Designing a minibinder for a MazG-like domain protein

The target is an NTP pyrophosphohydrolase MazG-like domain-containing protein from Gammaproteobacteria.

Target sequence: MSDKNIFDESMILQIQAKEVGLDWLEIKGIIDKLREETKEIEEAIKTDNHNLIKEELGDLLFTVICLARHLKIDPNAILLSANEKFKTRFQKVTSIMQERGKELVGPEEMEEIWQLAKKN

Starting binder: GLKAIRAEMKALLVEIRNAKDFEDAQAIQRRSAALFRRFIDVIAAQPPFETGGPEWDENSSTKSGIYNMYDDALTVHAVYRKKDEERKKALGQ

Folding the sequences together gives this model.
């Protein structure tokens, strides 16, 4: 199986694991796992443990895909939607910057502009 | 091809919703497993994942449908397997 889409690879692997009974019983368990993984990432960052950061981020991604599967949501589709949402807001940001005659702004002005773009 | 796979998927989705006993669940699981494997073979023979546009939307819907179908078939199978085990235990073997 030469599946170049790693989201699909994860979905297929999880479904195959379910064939032998390896799956979560309830969505709550998956949510609790996400909270646990987020805490582990935070601790890994505090200790500057680069290998553990990579591992925990991978686990988080895998668990998000698992949650999507249990909710019957296509993880490819929702990431595409998030990307389009960001693209639209980015276009609004650049429009506001152009109105202000600016090609670059500092972090505080960018936050103001971002909040304005978010309201539409 | 994908047209035949989609038609069989739709039929299996109805059967999954209407499963009545463990024999139904077993038959559904076997057919669903075969269709899932056949779908995986079809997508492995195609170009890499493509995003956006009408082809993306149609392929994504079929893919999501197949994943959800087999996931549900496995759930239904597990439910009826447990009920059948409990029935046999209550009857004393």
């Amino acid at each position: 199986m030469s599946d170049k889409n790693i989201f699909d690879e994860s979905m297929i692997l999880q479904i195959q694991a379910k064939e032998v009974g390896l799956d979560w019983l309830e969505i709550k368990g998956i949510i609790d796992k996400l909270r646990e993984e987020t805490k582990e990432i935070e601790e890994a960052i505090k200790t500057d443990n680069h290998n553990l950061i990579k591992e925990e981020l991978g686990d988080l991604l895998f668990t998000v895909i698992c949650l999507a599967r249990h909710l019957k949501i296509d993880p490819n589709a929702i990431l595409l939607s998030a990307n389009e949402k960001f693209k639209t807001r980015f276009q609004k940001v650049t429009s506001i910057m152009q109105e202000r005659g600016k090609e670059l702004v500092g972090p505080e002005e960018m936050e103001e502009i971002w909040q304005l773009a978010k309201k539409n | 091809g994908l047209k035949a796979i989609r038609a069989e998927m739709k039929a299996l989705l109805v059967e999954i919703r209407n499963a009545k006993d463990f024999e139904d669940a077993q038959a559904i699981q076997r057919r669903s497993a075969a269709l899932f494997r056949r779908f995986i073979d079809v997508i492995a023979a195609q170009p890499p994942f493509e995003t956006g546009g009408p082809e993306w939307d149609e392929n994504s819907s079929t893919k999501s449908g197949i994943y959800n179908m087999y996931d549900d078939a496995l759930t239904v199978h597990a439910v009826y397997r447990k009920k059948d085990e409990e029935r046999k235990k209550a009857l004393g073997q």

Every structure and binding outcome here is a computer prediction, not a measurement.

Round 1 applies P48A, F49A and K63E to the starting binder. With these replacements, the running best is predicted to remain the better binder. Originally, the binder's loop residue Pro48 rests on target Lys4, Phe49 has no steady contact, and Lys63 in helix 3 forms a salt bridge with target Asp8. The variant cannot be placed reliably on the target. Glutamate facing Asp8 could turn attraction into repulsion, but the three changes cannot be separated.

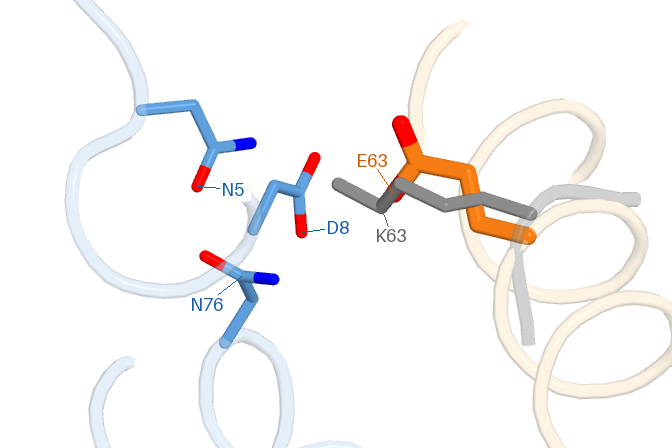
K63E near target Asn5, Asp8 and Asn76, with the old side chain gray, the new one orange and target residues blue. The close-ups each come from a single predicted structure, whose polar contacts are dashed; the discussion ignores those that don't recur across predictions.

In round 2, the F49S, L74A variant loses predicted affinity. Binder Leu74, in helix 3, lies against target Lys18 and Glu19, whose side chains offer nonpolar stretches beneath their charged tips. Alanine may be too short to cover them, though the variant has no reliable pose and the loop change may also matter.

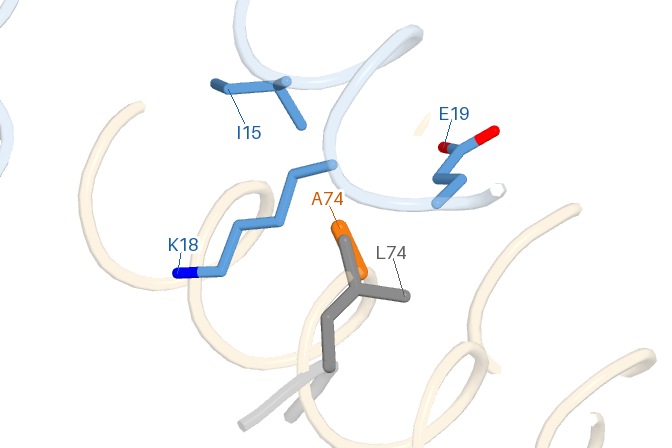
L74A beside target Ile15, Lys18 and Glu19.

Round 3 tries D41A, and predicted binding is essentially unchanged. Neither side chain at this helix 2 position keeps a contact with the target, so the charge seems dispensable. Like any tie, the replacement is not carried forward.

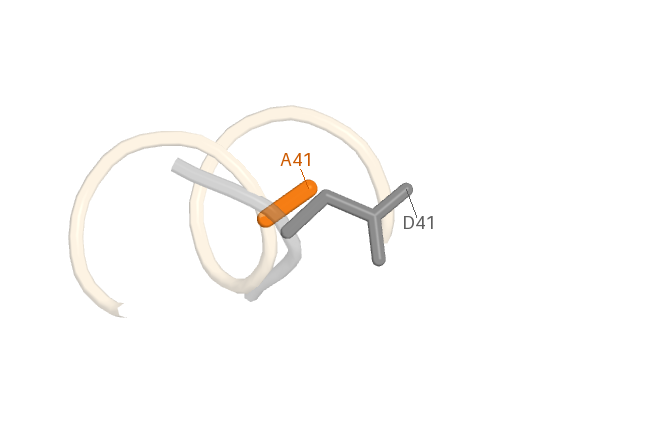
D41A, with no target residue near enough to show.

Round 4 combines N68E and Y70H in helix 3. The variant's affinity is estimated to be close to that of the running best. Binder Asn68 packs against target Lys72, which glutamate only grazes despite its opposite charge. At position 70, histidine loses tyrosine's packing with target Glu19 but keeps the hydrogen bond to it and the contact with Ile15. A smaller polar ring can apparently do much of the same job.

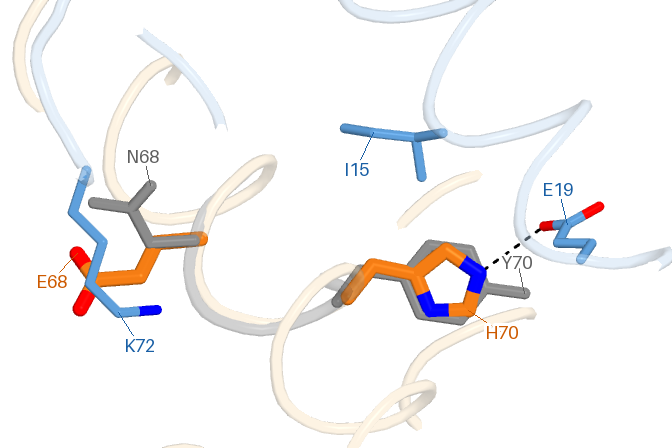
Y70H and N68E with target Ile15, Glu19 and Lys72.

In round 5, the binder edited by F49W and L74M is expected to bind less strongly. No dependable pose emerges. Flexible methionine may cover target Lys18 and Glu19 less well than branched leucine, or bulky tryptophan may disturb the binder's loop.

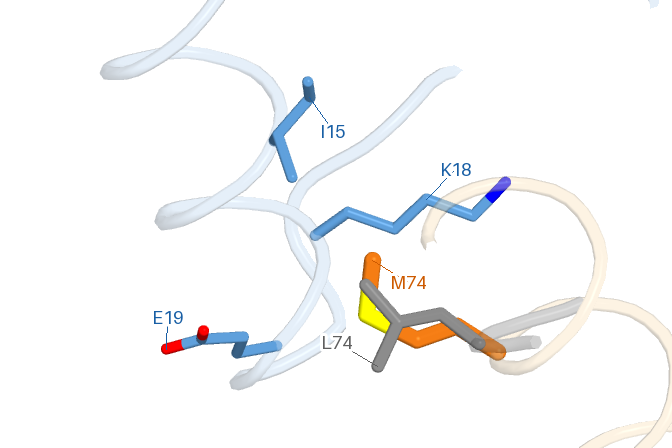
L74M beside target Ile15, Lys18 and Glu19.

Round 6 makes P48A alone, and the variant is predicted to match the running best. The loop's contact with target Lys4 disappears at no evident cost, which points to F49A or K63E as the likelier trouble in round 1.

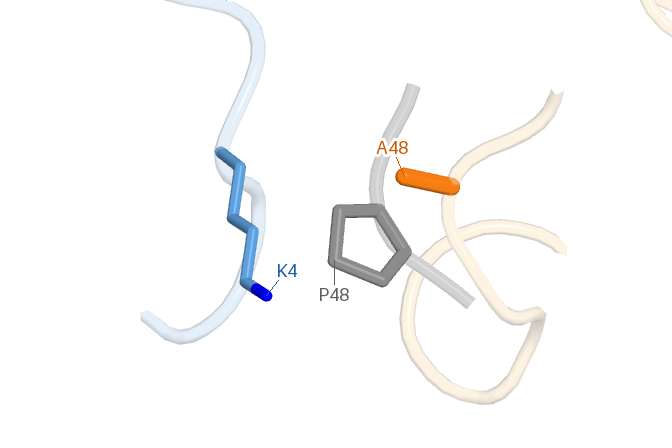
P48A next to target Lys4.

In round 7, the F49T, W56Y, K63S variant roughly keeps its predicted affinity. In helix 3, Tyr56 only brushes target Asn5 and Asn76, whereas tryptophan packed against Asn76 and Leu80. Ser63 gives up the salt bridge to target Asp8, and binder Thr51 leaves target Leu80. In exchange, binder Thr49 hydrogen-bonds to target Asp3, binder Ile43 meets target Lys4, and binder Ser60 and Ser64 engage target Asp74. The gains seem to offset the losses, and the running best stands.

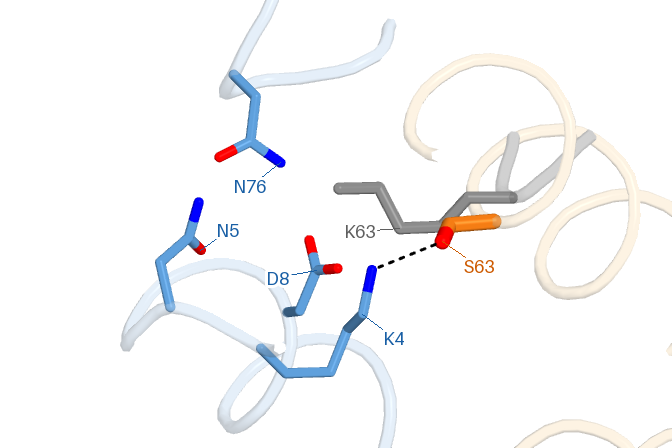
K63S among target Lys4, Asn5, Asp8 and Asn76.

Round 8 tries P48I, and modelled binding is about the same. Like alanine, isoleucine holds no steady contact with the target, further suggesting that proline's touch on target Lys4 contributes little.

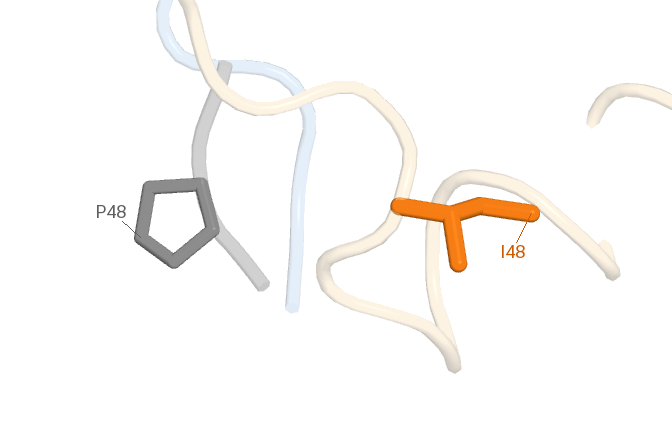
P48I, with the old binder overlaid on the new pose and no target residue close enough to draw.

Round 9 makes L74D, and affinity is estimated to be far lower than that of the running best. Leucine's packing against target Lys18 and Glu19 gives way to no reliable pose at all. Aspartate could in principle pair with Lys18, but it removes nonpolar surface and brings a negative charge toward Glu19. Together with rounds 2 and 5, this suggests that leucine's shape and hydrophobicity both count.

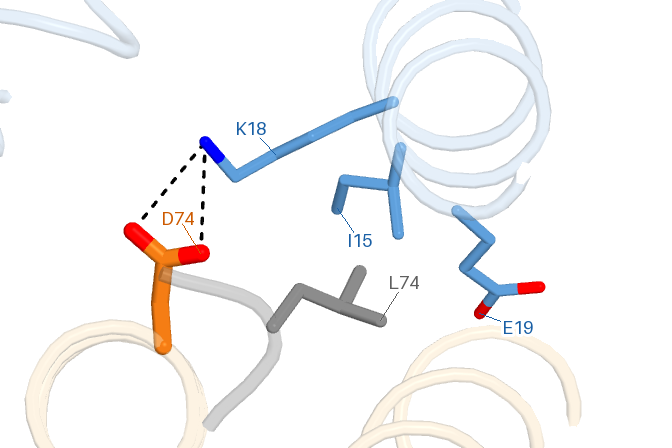
L74D beside target Ile15, Lys18 and Glu19.

In round 10, the binder carrying T75Y is predicted to bind less strongly. Thr75, in helix 3, hydrogen-bonds to target Lys18, while the variant finds no convincing placement. Tyrosine also has a hydroxyl, but probably holds it too far from the backbone to make the same bond.

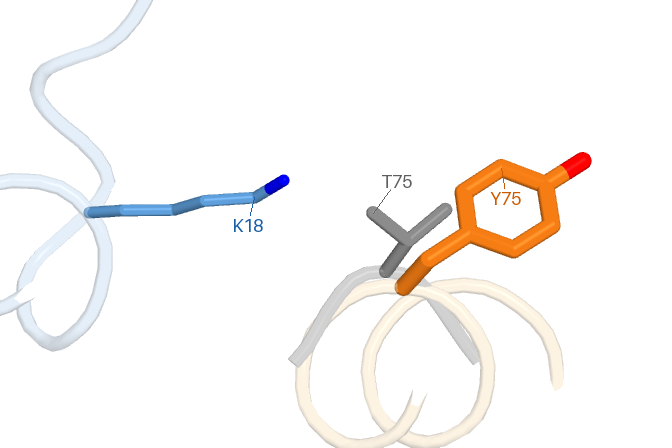
T75Y next to target Lys18.

Round 11 pairs K10E with S60E, and the variant is predicted to outperform the running best. Position 10, in helix 1, has no steady target contact before or after. In helix 3, Ser60 only grazed target Asp74, whereas Glu60 reaches target Asn76, packing against it and forming a hydrogen bond. It also sits near the like charges of target Asp8 and Asp74, so the contacts are mixed, and neither replacement can take sole credit. Both are carried into the new running best.

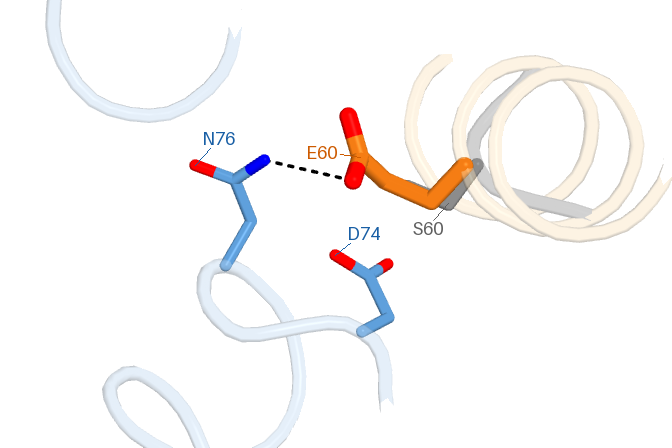
S60E with target Asp74 and Asn76.

In round 12, the Y67F variant keeps about the same predicted affinity. Either ring at this helix 3 position lies on the hydrophobic patch of target Met11, Ile12 and Ile15, so the hydroxyl appears unnecessary. Binder Glu60 also loses its hydrogen bond to target Asn76, which casts doubt on that bond as the reason for the previous gain. Tyr67 stays in the running best.

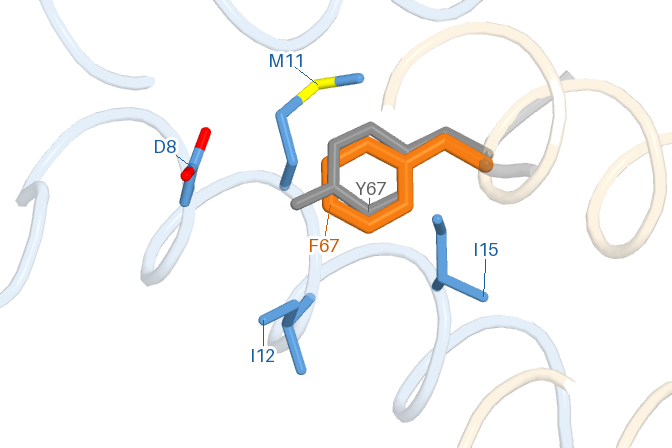
Y67F against target Asp8, Met11, Ile12 and Ile15.

Round 13 tries Y67L, and predicted binding is impaired. Leucine still touches target Met11 and Ile15 but no longer reaches Ile12, and binder Trp56 loses its packing on target Asn76. Hydrophobicity alone seems insufficient here, since the patch is better covered by a broad aromatic ring.

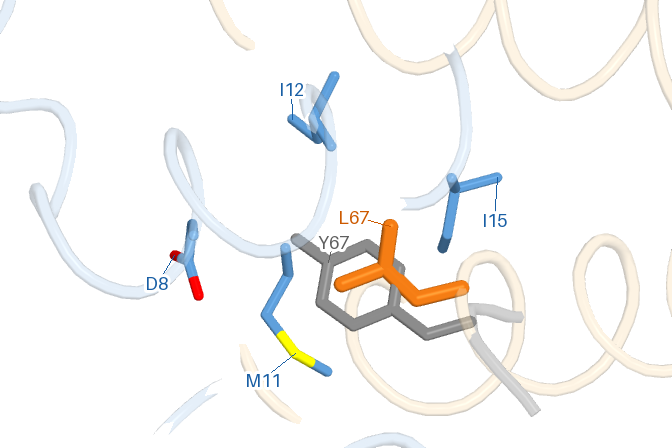
Y67L against target Asp8, Met11, Ile12 and Ile15.

Round 14 introduces F36I and A44E in helix 2. Affinity is estimated to fall far below that of the running best. Binder Phe36 had covered target Ile12 and Ile15, while Ala44 just skimmed target Ser2. The variant has no trustworthy pose. Losing a ring from the hydrophobic patch is a plausible cause, but the larger, charged Glu44 could also contribute.

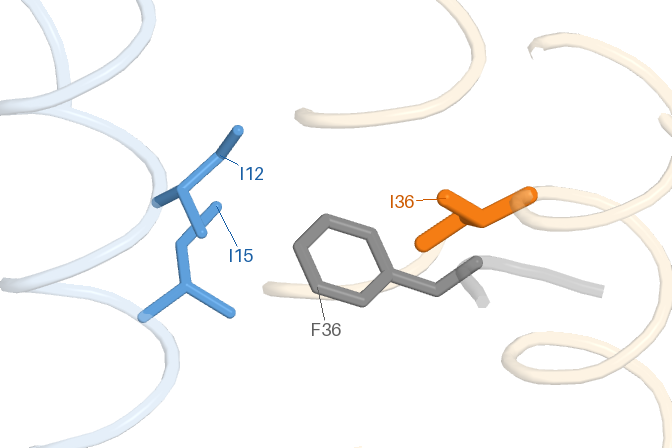
F36I near target Ile12 and Ile15.

In round 15, the binder edited by Q46S and T75Y is expected to bind less strongly. Loop position 46 has no steady target contact in either form. This time there is a pose to inspect: Tyr75 fails to replace threonine's hydrogen bond to target Lys18, and binder Asp71 loses its backbone hydrogen bond to the same lysine. This supports the reading of round 10.

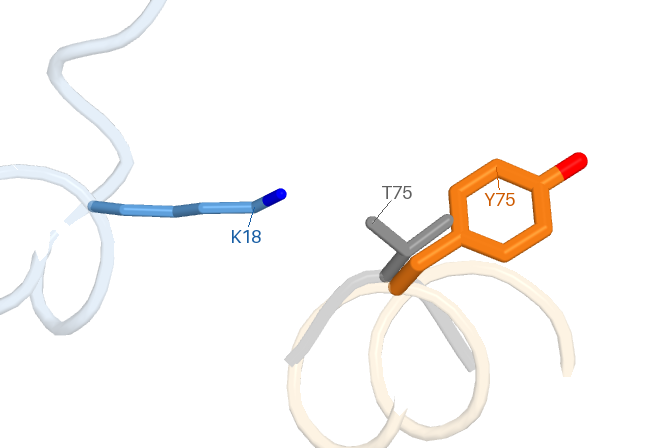
T75Y and target Lys18.

Round 16 makes S32A in helix 2, and the variant is predicted to outperform the running best by a wide margin. Neither residue has a steady target contact, and binder Lys63 even loses its packing against target Asp8, so the contacts do not explain the result. Alanine favors helices more than serine does and may steady the helix that carries binder Phe36. This variant becomes the running best.

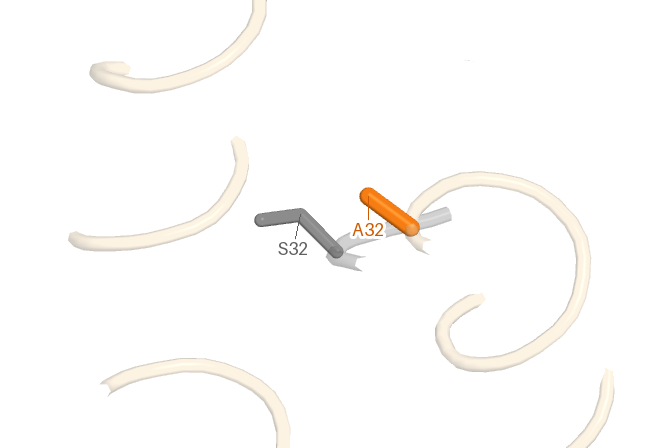
S32A, with no target residue within drawing range.

In round 17, the A34P, Y67F, M69L variant gains predicted affinity. Positions 34 in helix 2 and 69 in helix 3 have no steady target contact before or after. Tyr67 in the running best hydrogen-bonds to target Asp8; Phe67 packs against that residue instead and still covers Met11, Ile12 and Ile15. Binder Ser64 gains packing on target Asp74. Y67F alone was neutral in an earlier background, and proline usually strains a helix, so the source of the gain is unclear. All three replacements are kept.

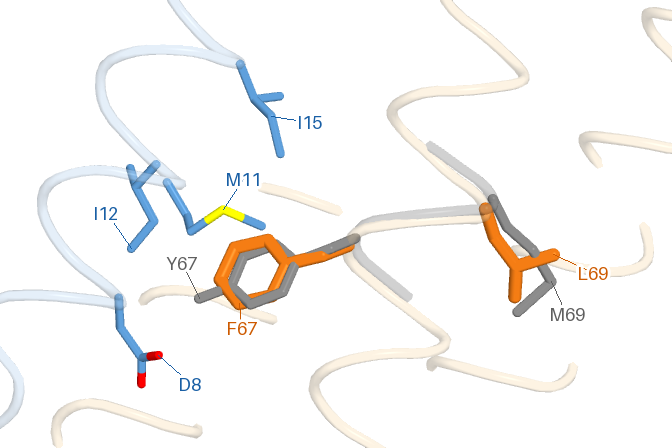
Y67F and M69L, shown with target Asp8, Met11, Ile12 and Ile15.

The overall best design carries K10E, S32A, A34P, S60E, Y67F and M69L. It is predicted to bind far better than the starting binder, with a confidently modelled interface.

Final binder: GLKAIRAEMEALLVEIRNAKDFEDAQAIQRRAAPLFRRFIDVIAAQPPFETGGPEWDENESTKSGIFNLYDDALTVHAVYRKKDEERKKALGQ

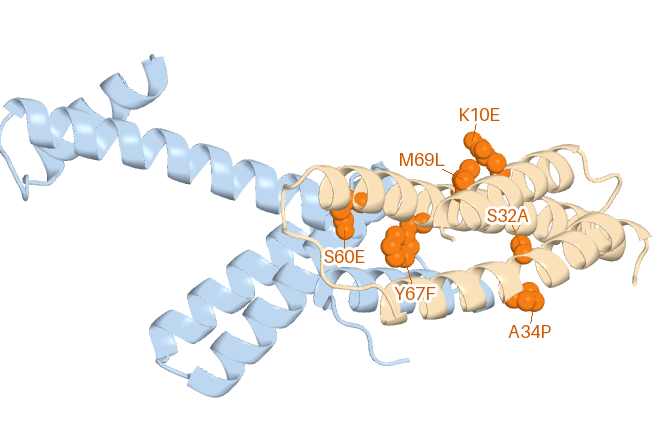
The final complex, with the target pale blue, the binder pale orange and side chains that differ from the start as orange spheres.

The predictions favor a binder that covers target Met11, Ile12 and Ile15 with large hydrophobic side chains: an aromatic ring at 67, supported by Phe36 and Ile40. Next to this patch, they favor leucine at 74 against target Lys18 and Glu19, a small hydrogen-bonding residue such as Thr75 for Lys18, and a polar ring at 70 for Glu19. The best model also pairs binder Asp71 with target Lys18 and Arg69, binder Asp72 with target Lys72, and binder Arg37 with target Glu19, though none of these was varied. Binder Lys63 with target Asp8, and binder Trp56 on target Asn76 and Leu80, appear replaceable when other contacts compensate.

Away from the contacts, the predictions favor alanine over serine at binder position 32 and are largely indifferent to the replacements tried at 41 and 48. They argue against aspartate at 74, tyrosine at 75 and leucine at 67. Less certainly, because these came only in combinations, they also discourage removing the ring at 36, putting alanine or methionine at 74, and setting a negative charge at 63 opposite target Asp8.